This site on the Arabidopsis vesicle-fusing ATPase poses a mixed chemical problem. Exposed leucines run along a helix among polar side chains, with charged residues and a loop at the margins. A binder has to cover the greasy patches while leaving the polar groups either a partner or access to water.

Target sequence: MAGARSKADVTSPLRYDERLRILEAATEKMRKEGALDSNLNLGVIASRTVNYDRPELELLVRLAQGNALSTQLLRKRGDPTTEGLKLTIGDFTSAMVDVKPASENESSSSSP

Starting design, a helical minibinder of 76 residues: MSLLEKLFERIEILIDALRKLAKKNGEDGERLNKVMKRYNKVPKYNRADKKKLEKAADILDELIEIYSEARKKAKS

In silico complex, binder last:
């Protein structure tokens, strides 16, 4: 019995270039609309999302977009005809607090 | 705040904003009403699970789409 270490069973993490491609595809519509902040570097996001799988990355982008839109609508006093929507690295950073890879939900024994 | 609670918060903000936009545009918001019905069916107080997260994320994505369509109409 050889080869018990199947890659499919270990659930190899996506590589950086695969994570970058997922992020680029998920944000492509906003990029074409000019709604990505000029300082947003998806490569930085890809480097910070080690161990995220495809569903987690897609959820991350959706929440980040929700963060950006919600922030803009609250700041603009609720006029949703809004110009100037920009998805920023801050929106992703905030989303990363909430969207964590399954490998990080481990036993923390420091709970009160 | 849990991830699911954060998704719910974003959904509720978008729903409120989109209701205002529909009124401004003289629209009955039928697509929005259907999304609101789907959202109301998601149990808010039970433990998060994968299916609830997926449903919340799908609802959020559709609300963003409704906003994008309204934005294009206002710009074009």
């Amino acid at each position: 019995m050889a080869g018990a270490r199947s890659k499919a069973d270990v659930t190899s993490p996506l590589r950086y270039d695969e994570r970058l491609r997922i992020l680029e595809a998920a944000t492509e519509k906003m990029r074409k609309e000019g709604a990505l902040d000029s300082n947003l570097n998806l490569g930085v996001i890809a480097s910070r999302t080690v161990n995220y799988d495809r569903p987690e990355l897609e959820l991350l982008v959706r929440l980040a977009q929700g963060n950006a839109l919600s922030t803009q609508l609250l700041r603009k006093r609720g006029d949703p005809t809004t110009e100037g929507l920009k998805l920023t690295i801050g929106d992703f950073t905030s989303a990363m607090v909430d969207v964590k890879p399954a490998s990080e939900n481990e036993s923390s024994s420091s709970s009160p | 705040m849990s991830l699911l609670e954060k998704l719910f918060e974003r959904i509720e903000i978008l729903i409120d904003a989109l209701r205002k936009l529909a009124k401004k545009n003289g629209e009955d918001g039928e697509r929005l009403n259907k999304v609101m019905k789907r959202y109301n069916k998601v149990p808010k107080y039970n433990r998060a699970d994968k299916k609830k997260l997926e449903k919340a994320a799908d609802i959020l994505d559709e609300l963003i789409e409704i906003y994008s369509e309204a934005r294009k109409k206002a710009k074009s």

The binder meets the target through helices 1 and 3. On helix 1, L7, I13, L14 and A17 lie against the target's leucines, R10 hydrogen-bonds to target N67, and K24 pairs with target D79. On helix 3, I64 and Y67 cover target Q65 and L69, while S68 and R71 engage target E33. All structures and binding outcomes here are predicted, not measured.

Per the model, K6->F with R10->M probably impairs recognition of the target severely. In the starting design, binder K6 rests on target D98 and binder R10 bonds to target N67. The variant cannot be placed reliably, so its contacts are unknown. Removing two positive charges near an aspartate is a plausible cause, though neither substitution is isolated.

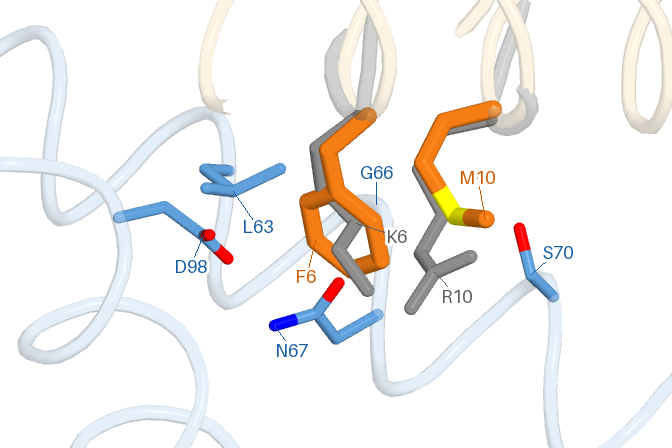
K6->F and R10->M laid onto the earlier pose, with old side chains gray, new ones orange, and target residues, including N67 and D98, blue. Each close-up shows one of several predicted models, with close polar atoms joined by dashes; the text follows the consensus of the predictions, so the two can differ.

The variant with I13->L, I64->E and K72->E should bind less tightly than the starting design, by prediction. Binder I13 and I64 originally touch target L74 and Q65, and binder K72 grazes target E33. No dependable pose emerges afterward. Putting a carboxylate in a packed position may be costly, because it must shed water.

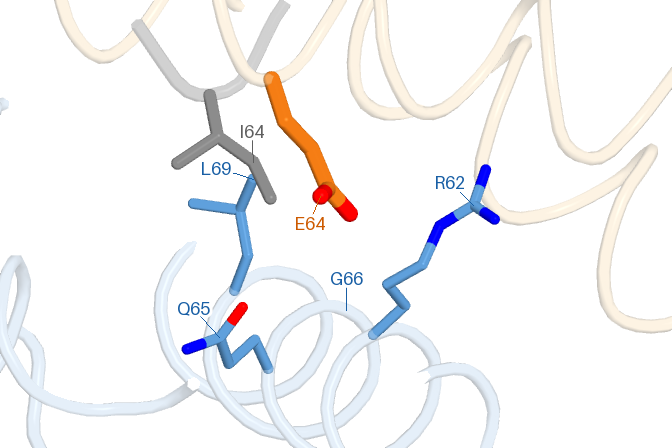
I64->E beside target R62, Q65, G66 and L69.

With A17->G, the binder is predicted to grip the target far better. The alanine on helix 1 presses on target L73, whereas glycine only brushes L73 and P80. Binder L60, I64 and R71 gain packing on target R62, L69 and E33, respectively, though binder D58 loses its salt bridge to R62. Glycine usually destabilizes a helix, but dropping the methyl may let the whole face settle more snugly. This becomes the best design so far.

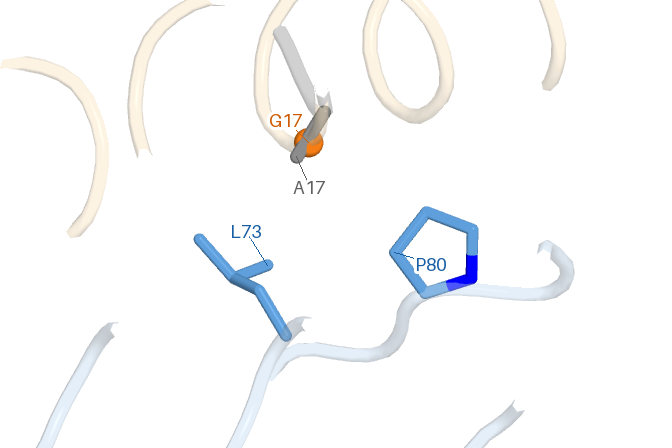
A17->G beside target L73 and P80.

Given R10->D and K24->N, the variant is expected to fall far short of the best design so far in binding. Binder D10 still finds hydrogen bonds, to target S70 and the N67 backbone. Binder N24, however, loses the lysine's salt bridge to target D79 and its bond to the P80 backbone. Asparagine seems to lack both the reach and the charge for that loop.

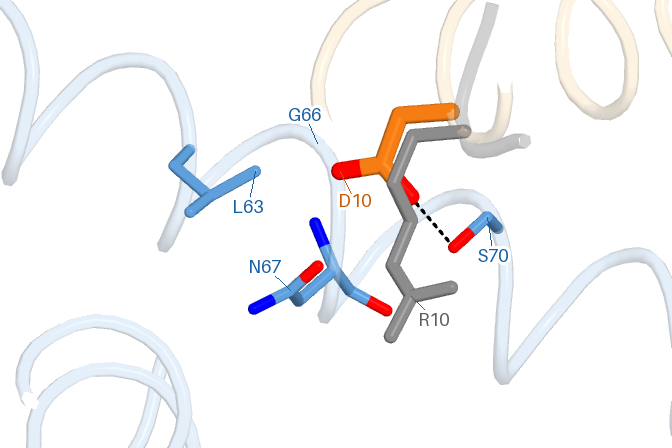
R10->D beside target G66, N67 and S70.

After L3->Q, R10->E and R71->S, the modelled binder holds on much more loosely than the best design so far does. Binder Q3 stays against target D98, but E10 forfeits the bond to target N67, and S71 gives up the arginine's salt bridge and backbone bond to target E33. The binder shifts position, which suggests that the two arginines help set its register.

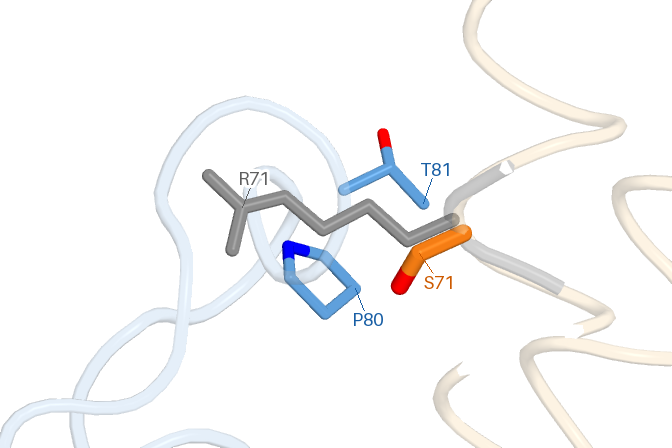
R71->S near target P80 and T81, with the old binder laid onto the new pose.

Per the model, E65->Y probably impairs recognition of the target. The glutamate on binder helix 3 pairs with target K29, while tyrosine finds no lasting partner. Binder K24 also loses its bond to the target P80 backbone, so the cost may extend beyond the missing charge pair.

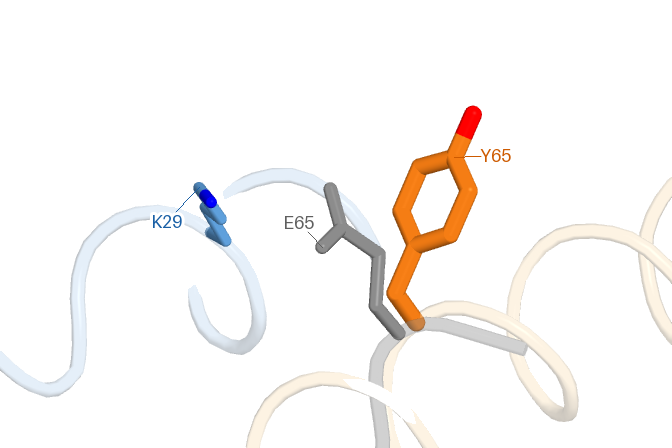
E65->Y beside target K29.

The variant carrying I13->S, A57->W and Y67->Q is predicted to bind much less tightly than the best design so far. Before the change, binder I13 covers target S70 and L74, A57 skims target L59 and R62, and Y67 nestles among target L69, T82 and L85. The variant has no trustworthy pose. Lost hydrophobic surface, crowding by tryptophan, or both could be responsible.

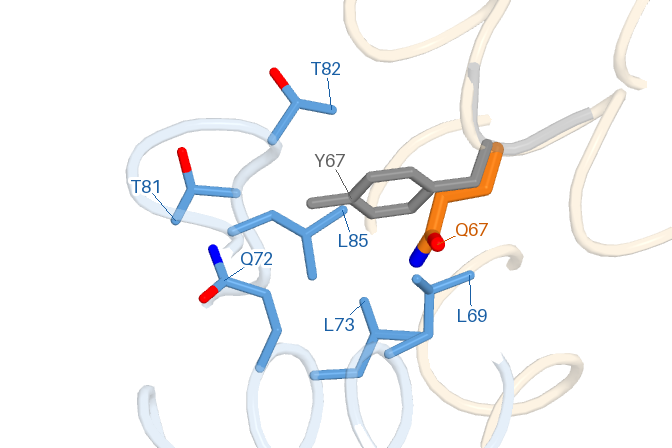
Y67->Q laid onto the earlier pose, near target L69, T82 and L85.

With L14->P and S68->A, the computed grip on the target is far worse. Binder P14 keeps the leucine's contacts with target L69 and L73 but not S70, and binder A68 touches target E33 without the serine's hydrogen bond. Two bonds to the target loop's backbone also disappear. Proline lacks the amide hydrogen a helix needs, so distortion of helix 1 is a likely contributor.

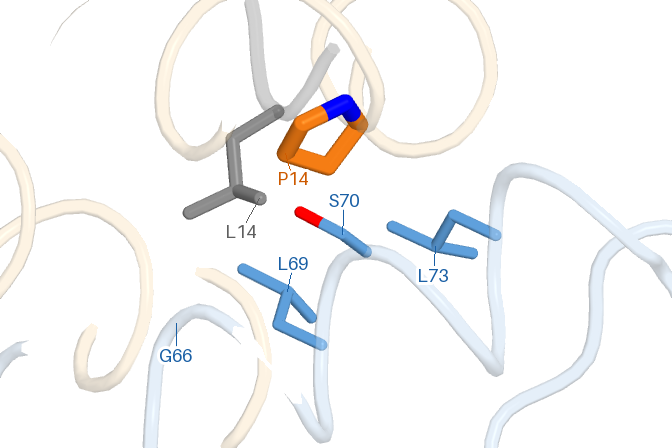
L14->P beside target L69, S70 and L73.

Given L60->N and S68->F, the variant is expected to surpass the best design so far in binding. Binder N60 replaces packing against target R62 with a hydrogen bond to its backbone. Binder F68 trades the serine's bond to target E33 for broad contact with K29, M30, E33 and L85, apparently filling a surface that serine leaves open. Elsewhere, binder L21 reaches target T81 and T82, and binder E54 pairs with target R62, while binder E65 releases target K29. Either substitution may supply the gain, and both are carried forward.

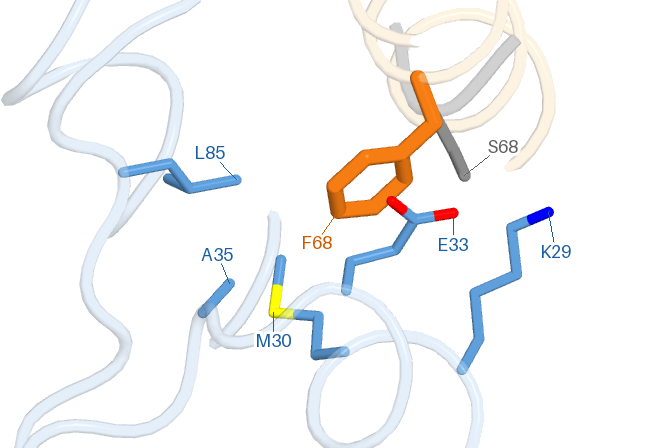
S68->F beside target K29, M30, E33 and L85.

After K24->F and Y67->F, the predicted hold is much looser than that of the best design so far. Binder F24 loses the lysine's links to target D79 and P80. Binder F67 still sits against target L69, T82 and L85, but lacks the tyrosine's bond to the T82 backbone. Together they suggest that ring packing cannot replace polar attachment to this loop.

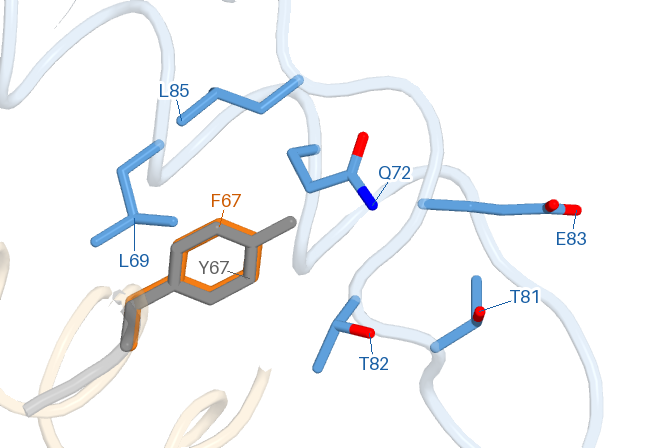
Y67->F beside target L69, T82 and L85.

Per the model, R10->F with L21->Q probably weakens recognition greatly. Binder F10 abandons target N67 for L74, and binder Q21 loses the leucine's seat on target P80, T81 and T82. The pose moves, taking binder K6 and L7 away from target D98 and L63. Helix 1 appears to lose two locating points at once.

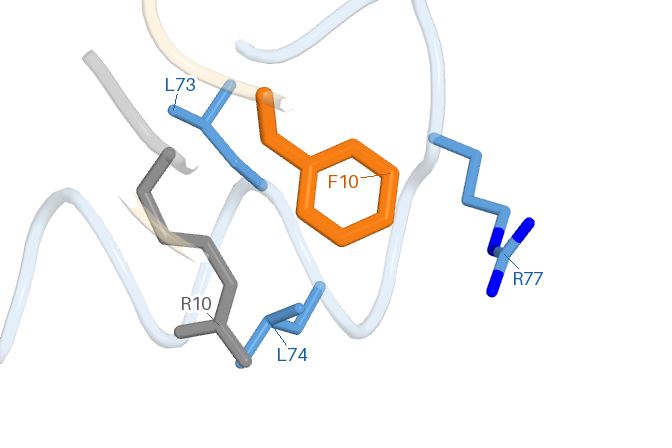
R10->F near target L73, L74 and R77, with the old binder laid onto the new pose.

The E5->D variant should, by prediction, bind less tightly than the best design so far. Neither residue at this helix 1 position keeps contact with the target, so the contacts do not explain the result. Aspartate's poorer helix propensity is one possibility.

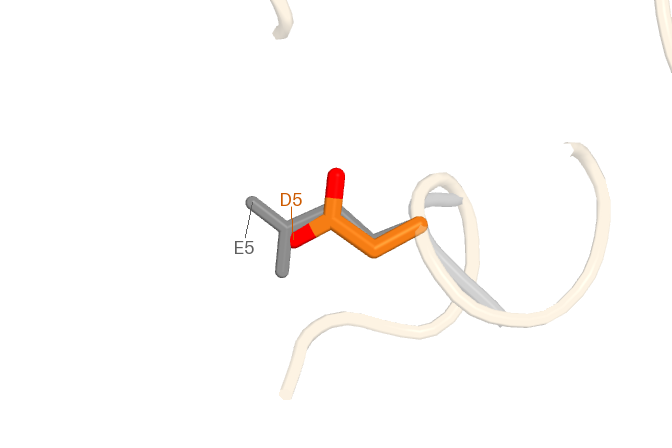
E5->D, with no target residue close enough to draw.

With R38->K, the modelled binder grips the target about the same. This helix 2 position has no stable target contact before or after, and the positive charge is conserved, which may explain the tolerance. The substitution is not kept.

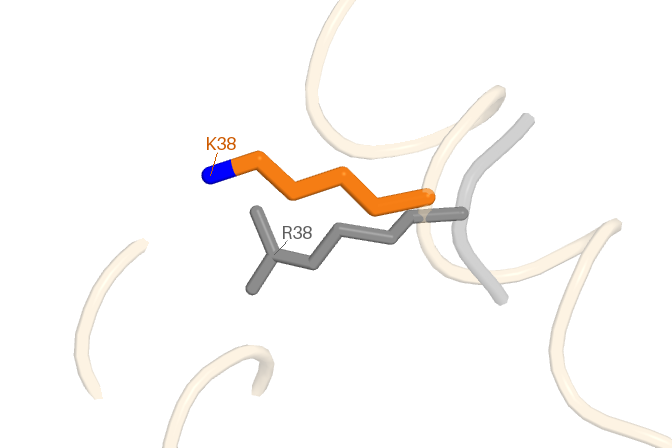
R38->K, with no target residue within drawing range.

Given E54->K and I64->K, binding is expected to fall far below that of the best design so far. Reversing binder E54's charge removes its salt bridge to target R62, and binder N60 loses its bond there too. Binder K64 retains the isoleucine's contact with target Q65 and even adds a hydrogen bond. Extra positive charge near the target's arginine may outweigh that addition.

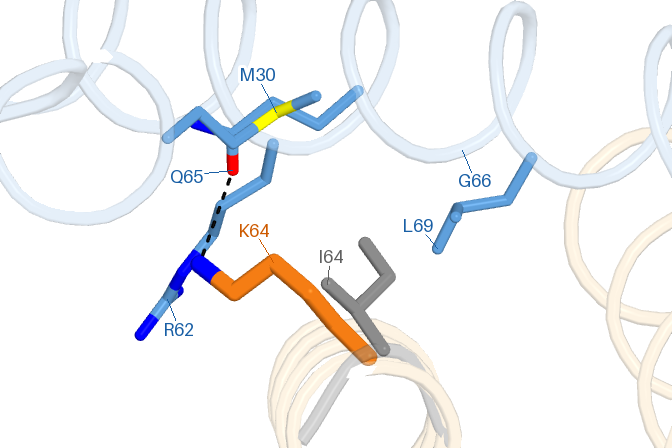
I64->K beside target R62, Q65 and L69.

After K20->F, the binder is predicted to hold on more loosely than the best design so far does. Both side chains touch target P80, but only lysine bonds to the target R77 backbone. Binder L21 and K24 also lose contacts with P80, so the ring may disturb how its neighbors meet the loop.

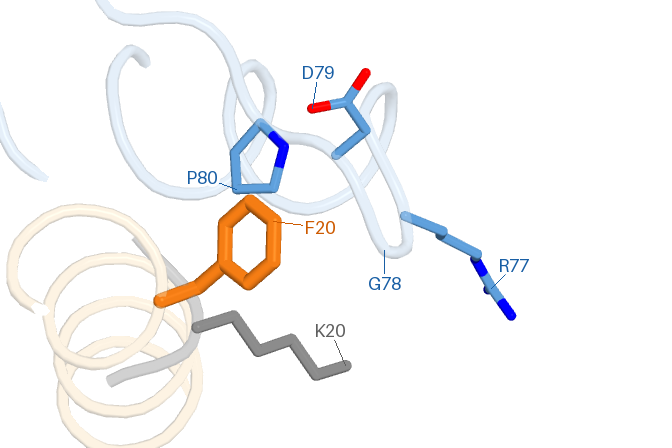
K20->F beside target R77, G78, D79 and P80.

Per the model, combining L14->M, A57->L and K75->N probably enhances recognition of the target. Binder M14 keeps target L69 and S70 and adds L73. Binder L57 packs against target L59 and L63, where alanine hardly reached the surface, and binder N75 just grazes target E83, where lysine had no stable contact. Fuller coverage of the leucines is the likeliest explanation, although no substitution is tested alone. All three are carried forward.

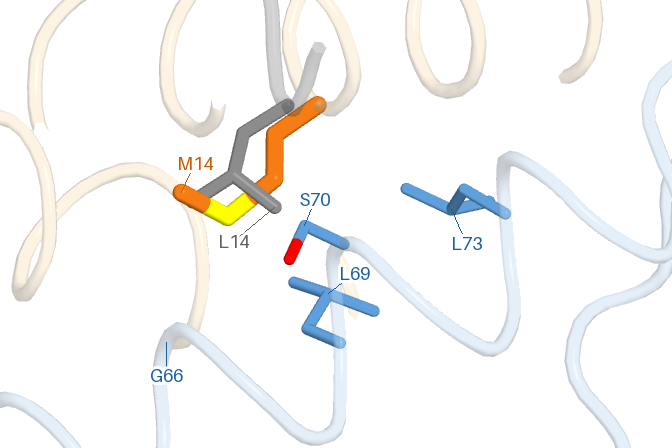
L14->M beside target L69, S70 and L73.

The variant with L3->M, L21->I and E65->D is expected to bind about as well as the best design so far. Binder M3 adds target L59 to its contacts, I21 keeps the leucine's partners on the target loop, and D65 restores a salt bridge to target K29. Binder L18 and F68 lose packing on target L73 and K29, perhaps cancelling those gains. These substitutions are not kept.

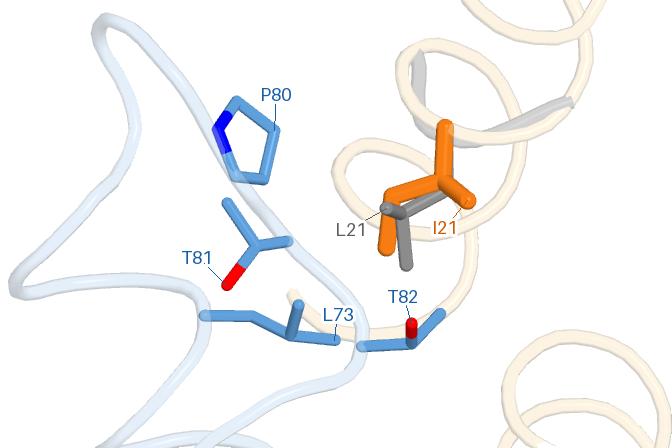
L21->I beside target P80, T81 and T82.

The best design overall carries L14->M, A17->G, A57->L, L60->N, S68->F and K75->N. It is predicted to bind far better than the start, and its interface is modelled with confidence.

Final sequence: MSLLEKLFERIEIMIDGLRKLAKKNGEDGERLNKVMKRYNKVPKYNRADKKKLEKALDINDELIEIYFEARKKANS

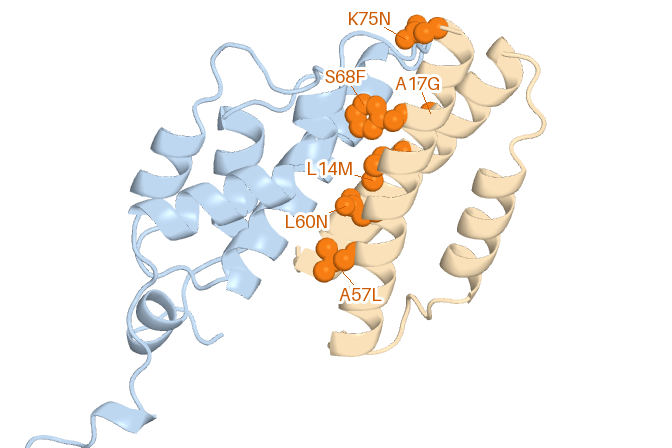
The final complex, with the target pale blue, the binder pale orange and side chains that differ from the start as orange spheres.

The predictions favor a hydrophobic binder face over the target's leucines, built from L3, L7, I13, M14, L18, L57 and I64, with F68 extending toward target M30 and L85. More bulk is not always preferred: glycine at binder position 17, opposite target L73, is the only gain traced to a single substitution.

Around that face, they favor matched polar partners. Binder K6 and R10 meet target D98, R10 also bonds to target N67, and R71 engages target E33. Target R62 is served by binder D58, D61 and N60. The target loop takes a branched aliphatic residue at binder position 21 and hydrogen-bond donors at K24 and Y67, with lysine preferred over phenylalanine at position 20. Most of these preferences rest on grouped substitutions and remain inferences.

The predictions argue against replacing R10, exchanging the loop-facing donors for phenylalanine, charging position 64, adding positive charge near target R62, or putting proline in helix 1. Even positions away from the interface deserve care, since a change as small as E5->D lowers predicted binding.